Researcher: Which surface does the binder cover? The target is an endonuclease domain-containing protein from Acidihalobacter, possibly a single domain of it, and the binder is a nanobody.

Target: MSAALKKRFGSAVTLQYRGAVAGRRFVLDAAIVQALIAIEVDGWQHHGRFLSDFKRDREKDRALTLAGWRVLRFTAGEIRGDVQKCVQVIERALWMNR

Starting nanobody: QVQLQESGGGLVQSGGSLRLSCAASRNSPGVKPGGWYRQAPGNQRELVASINSRGLTLYVDSVKGRFTISRDIAENTVYLQMNSLNPEDTAVYYCKGMEDYEEGYEFYWGKGTQVTVSS

Structure prediction before any mutation:
């Protein structure tokens, strides 16, 4: 995923981005900061995680939304299946501001 | 068939300027141009600048302050004003557009236009 993002977006994408929400320590897997697009990758073991992990993820997503971020979340399965399709979804979000 | 047509490329001296244009074909009125990409020999096609549906512009670091993307909605055309060009800007420049449907979307590329910056 990271290599495909850097290939397509170059310096417009930042990996492991910090500071998305003031006063919070969230780290985004990737971000297009100029467009407030947050890119998050969930592990394939998501349903085997603790309930606290799910609650924390939902809290993060809400905080990002309230700070004006558009959060695009992909599973590891989606990325393994077709990483270029995932990149195209991100590119669509870049061109649309709904 | 080609849905997007670039123009305005050419040879220019270092420090010079060029203005690229990309118009959607009349046969493809739903295709909205929205981005400029470039490809130097041996490299992948990379983003240069984009302009979203609300007019928000985005630039890669290497062109910030030198390049300006703009749009003419009535003409369904995007432009790239390239100032203070240097030899590292030499590439084929491609316009990219999108057609958005209720059930999905499609991306389209122009044929590209060569920009060559001599020292």
């Amino acid at each position: 995923m990271s290599a495909a993002l850097k290939k397509r977006f170059g310096s417009a994408v930042t990996l492991q981005y910090r500071g998305a929400v003031a006063g919070r320590r969230f780290v985004l897997d990737a971000a297009i900061v100029q467009a407030l697009i947050a890119i998050e990758v969930d592990g394939w073991q998501h349903h085997g995680r603790f309930l606290s992990d799910f609650k924390r993820d939902r809290e993060k997503d809400r905080a990002l939304t309230l700070a004006g971020w558009r959060v695009l979340r992909f599973t590891a399965g989606e990325i393994r299946g077709d990483v270029q399709k995932c990149v195209q979804v991100i590119e669509r979000a870049l061109w649309m501001n709904r | 068939q080609v849905q997007l047509q670039e123009s305005g490329g050419g040879l220019v001296q270092s420090g010079g300027s060029l203005r690229l244009s990309c118009a959607a074909s009349r046969n493809s009125p739903g295709v909205k141009p929205g981005g400029w990409y470039r490809q130097a020999p041996g490299n992948q096609r990379e983003l240069v600048a984009s302009i979203n549906s609300r007019g928000l512009t985005l630039y890669v670091d290497s062109v910030k302050g030198r390049f300006t993307i703009s749009r003419d909605i009535a003409e369904n055309t995007v432009y790239l004003q390239m100032n203070s060009l240097n030899p590292e800007d030499t590439a084929v420049y491609y316009c990219k557009g999108m057609e958005d449907y209720e059930e999905g979307y499609e991306f389209y590329w122009g044929k590209g236009t060569q920009v060559t910056v001599s020292s």

Modeller: Mainly the target's last helix and tail, from about Glu91 to Arg98, plus patches around Arg8 and Gln34. Numbering is sequential along each chain, not by an antibody scheme. All structures and binding effects here are predictions, not experimental findings.

Researcher: The first candidate changes the binder's tyrosine 101 to phenylalanine, in CDR3, where it only grazes target Arg92. How does that alter the interaction?

Modeller: The predicted interaction is essentially unaltered, so the starting design remains our baseline, the best so far. Phenylalanine makes no lasting contact, and the hydroxyl seems dispensable.

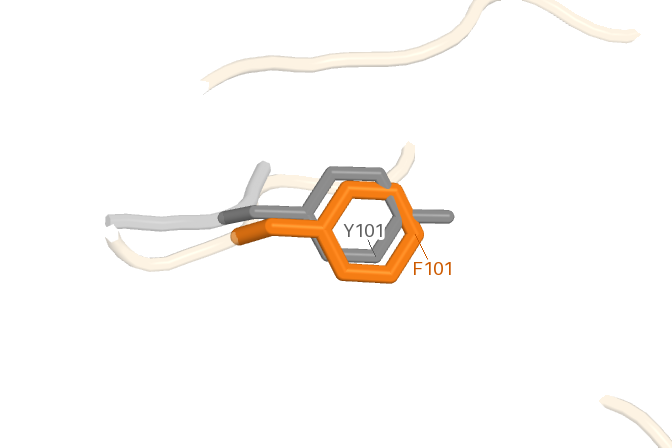
Tyrosine 101 to phenylalanine, with the old side chain gray and the new orange; target residues, blue in these close-ups, are too distant to appear. Each close-up shows one of several predicted models, with close polar atoms joined by dashes; the text counts only contacts that most of the models share.

Researcher: CDR3's Lys96 lies against target Glu91 and Trp95, forming a salt bridge with Glu91 near the like-charged Arg8. Which way does binding move with lysine 96 to arginine?

Modeller: Upward, in the prediction, making this the baseline. Arginine keeps the bridge, the Trp95 contact and the proximity to Arg8, which binder Tyr37 now touches. Its broad guanidinium group may pair better with the glutamate.

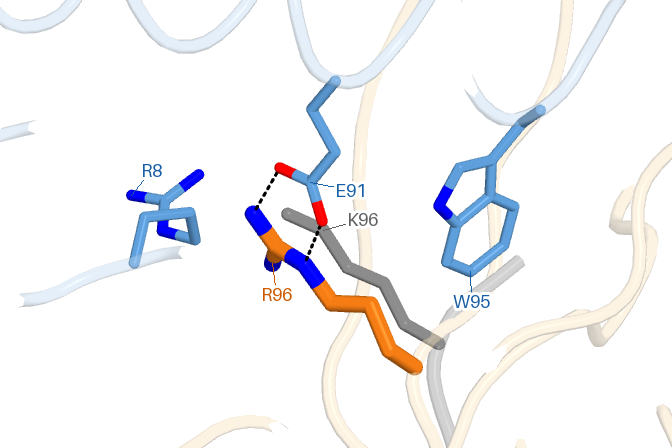
Lysine 96 to arginine, with target Arg8, Glu91 and Trp95.

Researcher: Does methionine 98 to isoleucine weaken binding? This CDR3 methionine rests on target Arg92, Trp95 and Met96.

Modeller: No, predicted binding is about the same, and the baseline stays. Isoleucine keeps Arg92 and Trp95 but loses Met96, which apparently matters little.

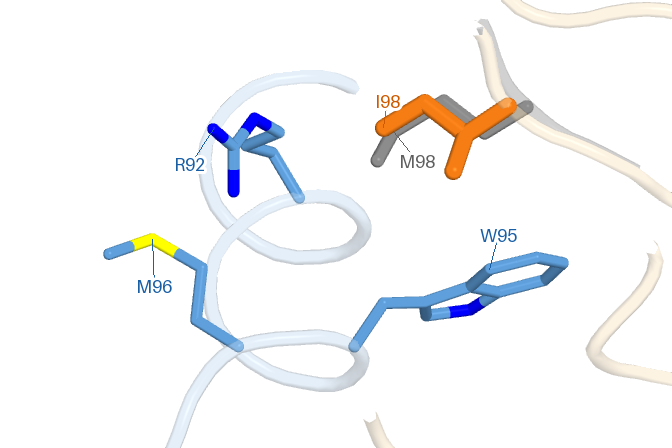
Methionine 98 to isoleucine, with target Arg92, Trp95 and Met96.

Researcher: How would you categorise serine 50 to tyrosine, serine 53 to isoleucine and methionine 98 to valine together? In CDR2, Ser50 skims target Leu94 and Trp95, and Ser53 shares a backbone hydrogen bond with Trp95. Met98 sits as before.

Modeller: Affinity-neutral, as modelled, so none is kept. Tyr50 meets target Leu94 and Trp95, and Ile53 adds packing against Trp95 and Met96. But Val98 retains only Trp95, which binder Arg96 and Phe107 both lose. Gains and losses may cancel.

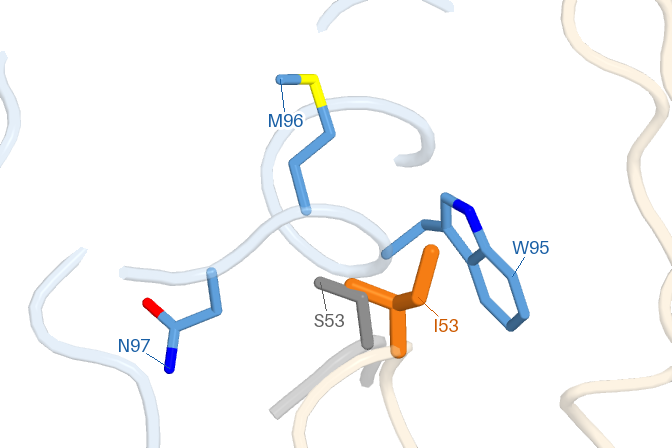
Serine 53 to isoleucine, with target Trp95, Met96 and Asn97.

Researcher: What do glycine 34 to valine, in CDR1, and leucine 56 to arginine, in CDR2, do to the interaction? The glycine hardly reaches target Trp95, and the leucine brushes target Gln34 and Ala35.

Modeller: The predicted interaction is greatly enhanced, and both enter the baseline. Binder Val34 and Lys32 now lean on target Trp95, replacing binder Arg96 and Phe107. Framework Arg45 and Leu47 gain backbone hydrogen bonds to target Arg8, while binder Leu58 leaves target Ala12. Arg56 has no steady partner. Valine plausibly fills a gap beside the tryptophan, but neither mutation is tested alone.

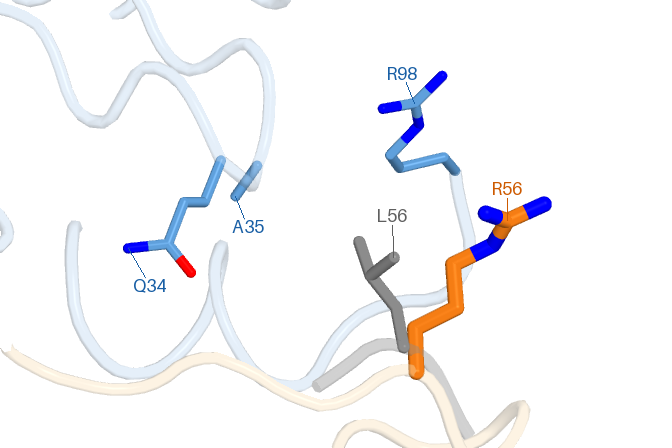
Leucine 56 to arginine, with target Gln34, Ala35 and Arg98.

Researcher: Where does binding go with arginine 96 to phenylalanine plus methionine 98 to tyrosine? The arginine bridges to target Glu91, and the methionine touches target Arg92 and Trp95.

Modeller: Sharply downward, by prediction, so the baseline holds. Both rings reach target Trp95, and Tyr98 also meets Met96, but the salt bridge disappears and binder Lys32 and Ser53 lose Trp95 contacts. Lost charge pairing and crowding could both contribute.

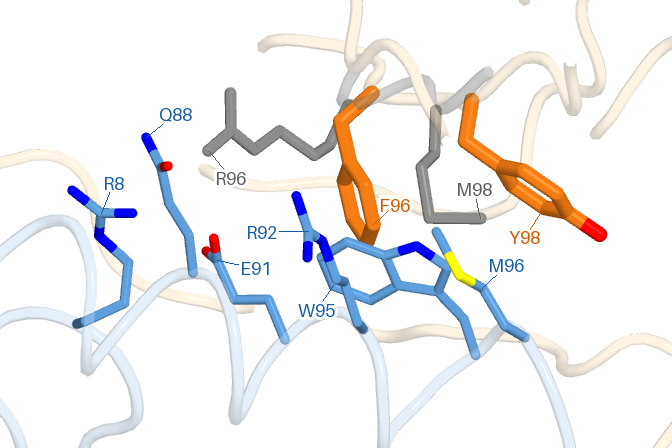
Arginine 96 to phenylalanine and methionine 98 to tyrosine, with target residues including Glu91, Arg92 and Trp95.

Researcher: Is binding weaker with asparagine 52 to serine, serine 53 to methionine and methionine 98 to isoleucine? All three touch target Trp95. Ser53 also hydrogen-bonds to the backbone at Trp95 and Asn97, and Met98 contacts Arg92.

Modeller: No, it is predicted to be stronger, and all three join the baseline. Ser52 takes over bonding to the target's Asn97 backbone, Met53 keeps the backbone pairing and packing with Trp95, and binder Arg56 reaches target Arg98. Ile98 keeps methionine's partners and was neutral earlier, so the CDR2 pair is the likelier cause.

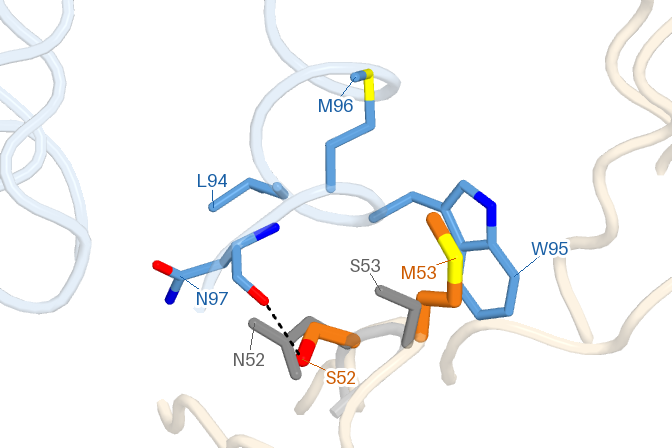
Asparagine 52 to serine and serine 53 to methionine, with target Leu94 through Asn97.

Researcher: Categorise valine 34 to glycine, serine 52 to asparagine and methionine 53 to asparagine. Each currently contacts target Trp95, and Ser52 also bonds to Asn97.

Modeller: Affinity-reducing in the model, so they are dropped. Asn52 and Asn53 hydrogen-bond to the target backbone at Met96 and Asn97 respectively, but Gly34 scarcely reaches Trp95. Polar contacts may not replace hydrophobic cover of that ring.

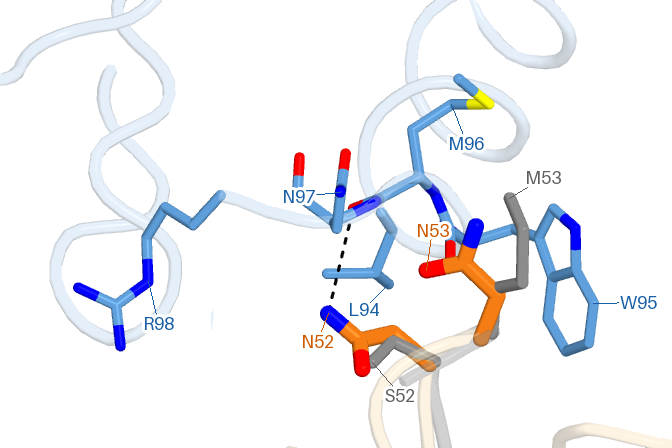
Serine 52 to asparagine and methionine 53 to asparagine, with target Leu94 through Arg98.

Researcher: Binder Ile98 sits against target Arg92 and Trp95. How does isoleucine 98 to lysine affect the interaction?

Modeller: It is greatly diminished in the prediction, and isoleucine stays. Lysine touches only Trp95, and binder Asp100 loses its salt bridge to target Arg92. The added positive charge probably repels that arginine.

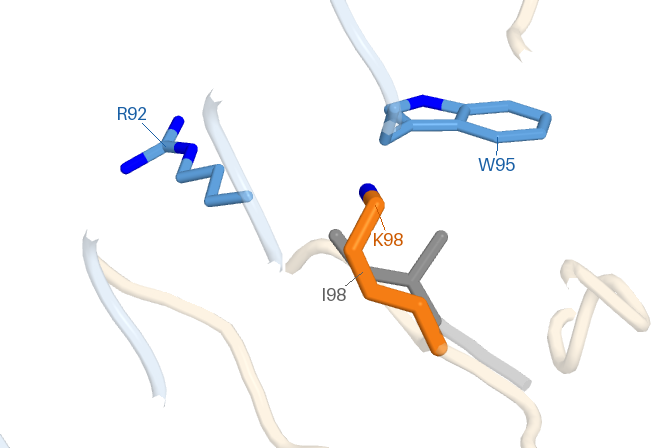
Isoleucine 98 to lysine, with target Arg92 and Trp95.

Researcher: Which direction does binding take with proline 33 to leucine? This CDR1 proline has only marginal contact with target Trp95.

Modeller: Predicted binding stays flat, and proline remains. Leucine is just as peripheral, so its hydrophobic surface probably goes unused.

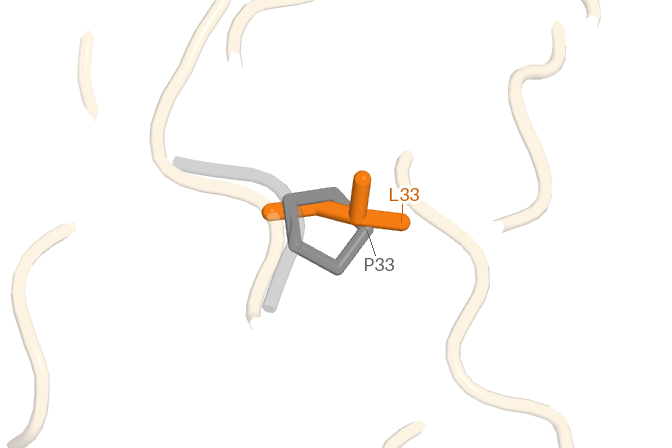
Proline 33 to leucine, with no target residue near enough to draw.

Researcher: Do arginine 54 to lysine, isoleucine 98 to glycine and phenylalanine 107 to leucine weaken binding? CDR2's Arg54 grazes target Asn97 and Arg98, Ile98 touches Arg92 and Trp95, and CDR3's Phe107 covers Gln88, Glu91 and Arg92.

Modeller: No, modelled binding barely changes, and the baseline stands. Lys54 and Met53 meet target Asn97 as Ser52 lets go. Leu107 touches target Gln88 and Trp95, while Gly98 and Lys32 largely lose Trp95. The contacts don't clearly explain this tolerance, but it suggests that lysine's problem at binder position 98 goes beyond lost packing.

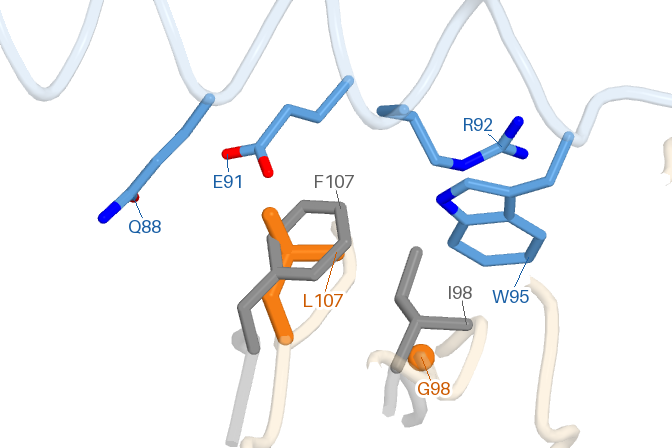
Phenylalanine 107 to leucine and isoleucine 98 to glycine, with target Gln88, Glu91, Arg92 and Trp95.

Researcher: How would you class arginine 54 to asparagine alone, at that fringe by target Asn97 and Arg98?

Modeller: Affinity-neutral by prediction, so arginine stays. Asparagine is equally distant, and charge here seems unimportant.

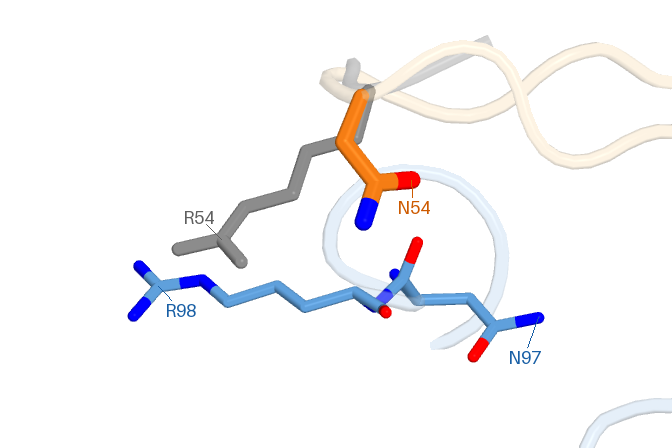
Arginine 54 to asparagine, with target Asn97 and Arg98.

Researcher: What does phenylalanine 107 to threonine do to the interaction, given the ring's contacts with target Gln88, Glu91 and Arg92?

Modeller: The computed interaction is diminished, so phenylalanine stays. Threonine only brushes Gln88. It seems too small and polar to cover the helix, whereas leucine was tolerated in combination.

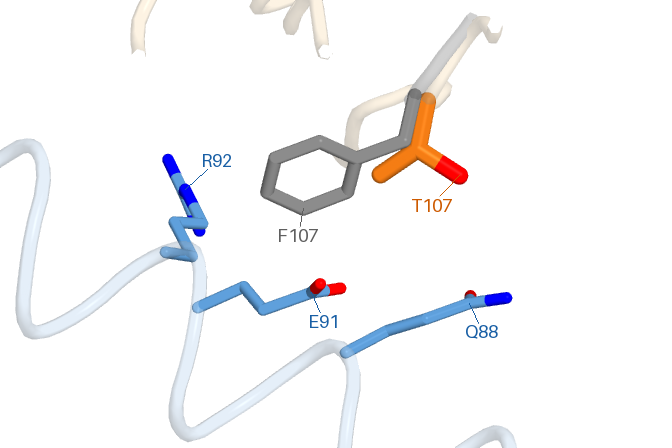
Phenylalanine 107 to threonine, with target Gln88, Glu91 and Arg92.

Researcher: Which way does binding move with serine 52 to arginine and tyrosine 105 to tryptophan? The serine contacts target Trp95 and bonds to Asn97, and the CDR3 tyrosine lies along target Arg92.

Modeller: Steeply downward, as predicted, and neither is kept. Arg52 reaches target Ala35, Leu94 and Trp95, but loses the Asn97 bond and approaches the target's positive Arg70. Binder Arg56 also leaves target Arg98. Trp105 keeps Arg92 and adds Val89, so the arginine is the likelier cause, though it isn't isolated.

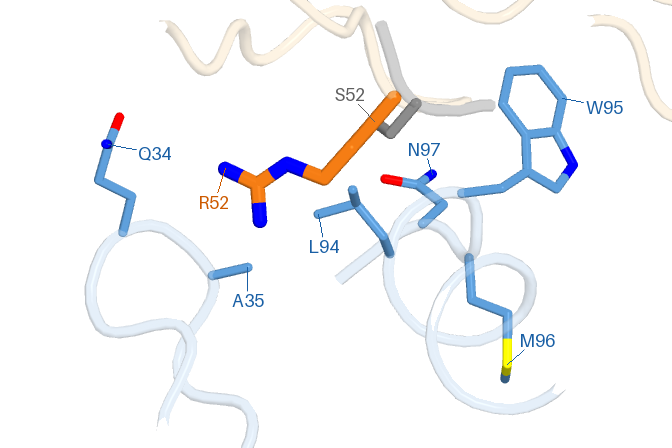
Serine 52 to arginine, with target residues including Ala35, Leu94, Trp95 and Asn97.

Researcher: Do arginine 56 to tyrosine and tyrosine 59 to threonine make a weaker binder? In CDR2, Arg56 rests against target Asn97 and Arg98, and Tyr59's backbone bonds to target Gln34.

Modeller: Yes, weaker in the prediction, so the baseline stays. Thr59 preserves that bond. Tyr56 touches target Arg98 and bonds to its backbone but loses Asn97, and framework Trp109 leaves target Arg8. Those losses may outweigh the new bond.

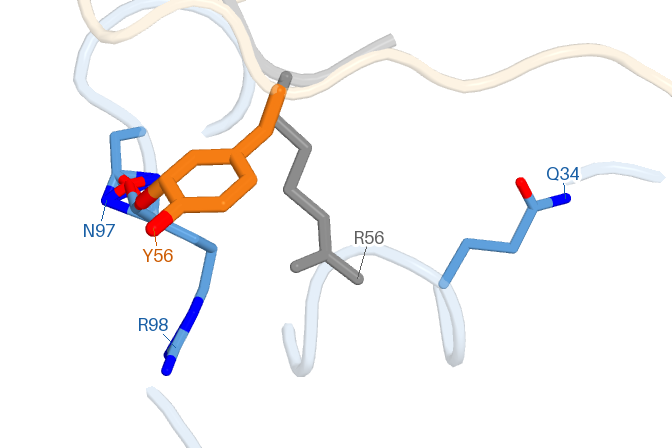
Arginine 56 to tyrosine, with target Gln34, Asn97 and Arg98.

Researcher: Categorise arginine 56 to lysine, leucine 58 to phenylalanine and aspartate 100 to glutamate. Arg56 sits as before, CDR2's Leu58 touches target Gln34, and CDR3's Asp100 bridges to target Arg92.

Modeller: Predicted to be affinity-reducing, so none carries forward. Phe58 spreads across target Ala12, Ile32, Gln34, Ala35 and Leu94, and Glu100 keeps the bridge and adds a hydrogen bond to Trp95. Lys56 keeps target Arg98 but loses Asn97, as tyrosine did. That loss may matter, but the contacts leave the decline largely unexplained.

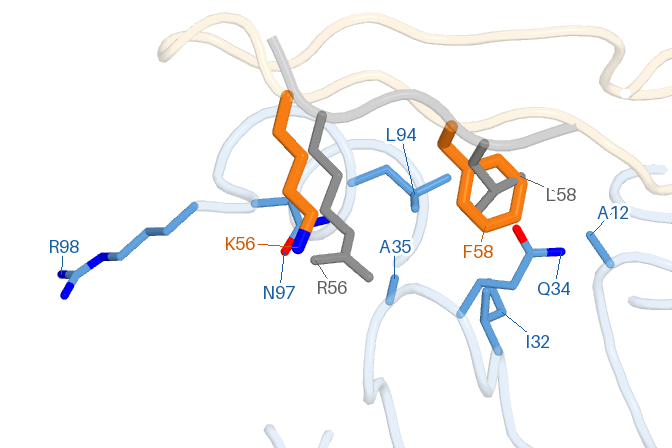
Leucine 58 to phenylalanine and arginine 56 to lysine, with target residues including Gln34, Leu94, Asn97 and Arg98.

Researcher: Binder Val34 leans on target Trp95. How does valine 34 to isoleucine alter the interaction?

Modeller: It leaves the predicted interaction much the same, so valine stays. Isoleucine makes the same contact, and its extra carbon apparently adds little.

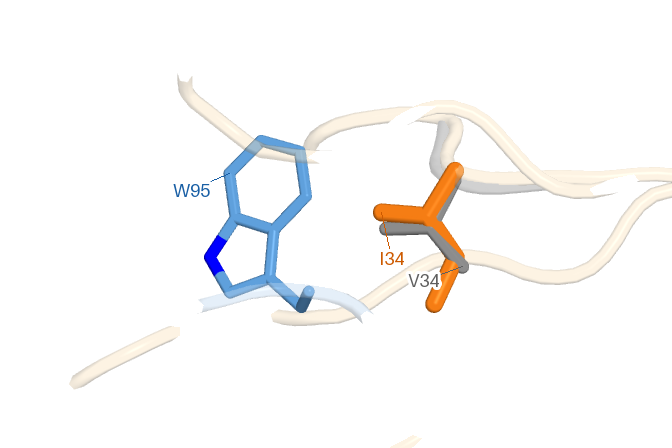
Valine 34 to isoleucine, with target Trp95.

Researcher: Which design is best overall?

Modeller: The baseline carrying Val34, Ser52, Met53, Arg56, Arg96 and Ile98. It is predicted to bind far better than the start, with a confidently modelled interface.

Final nanobody: QVQLQESGGGLVQSGGSLRLSCAASRNSPGVKPVGWYRQAPGNQRELVASISMRGRTLYVDSVKGRFTISRDIAENTVYLQMNSLNPEDTAVYYCRGIEDYEEGYEFYWGKGTQVTVSS

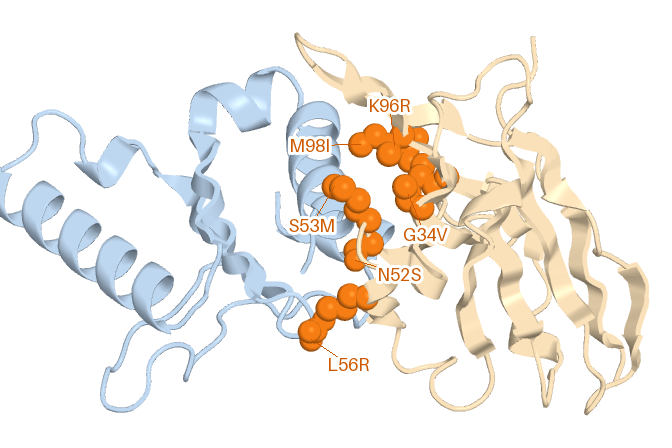
The final complex, with the target pale blue, the binder pale orange and the changed side chains as orange spheres.

Researcher: What does this target want from a binder?

Modeller: The predictions favor hydrophobic cover for target Trp95, from valine or isoleucine at binder position 34, methionine at 53, and isoleucine or methionine at 98. Along the helix, they favor binder Arg96 opposite target Glu91, an acidic residue at 100 opposite target Arg92, and a sizeable hydrophobe at 107. At the target's tail, the best design uses a small hydrogen-bonding serine at 52 and arginine at 56, though both arrived with other mutations. Binder backbone bonds to target Arg8, Ser11 and Gln34 complete the interface, while binder positions 33, 54 and 101 appear tolerant.

The predictions argue against lysine at binder position 98 and threonine at 107 and, less certainly, against arginine at 52 or aromatics at both 96 and 98. Extra contacts alone do not reliably improve predicted binding.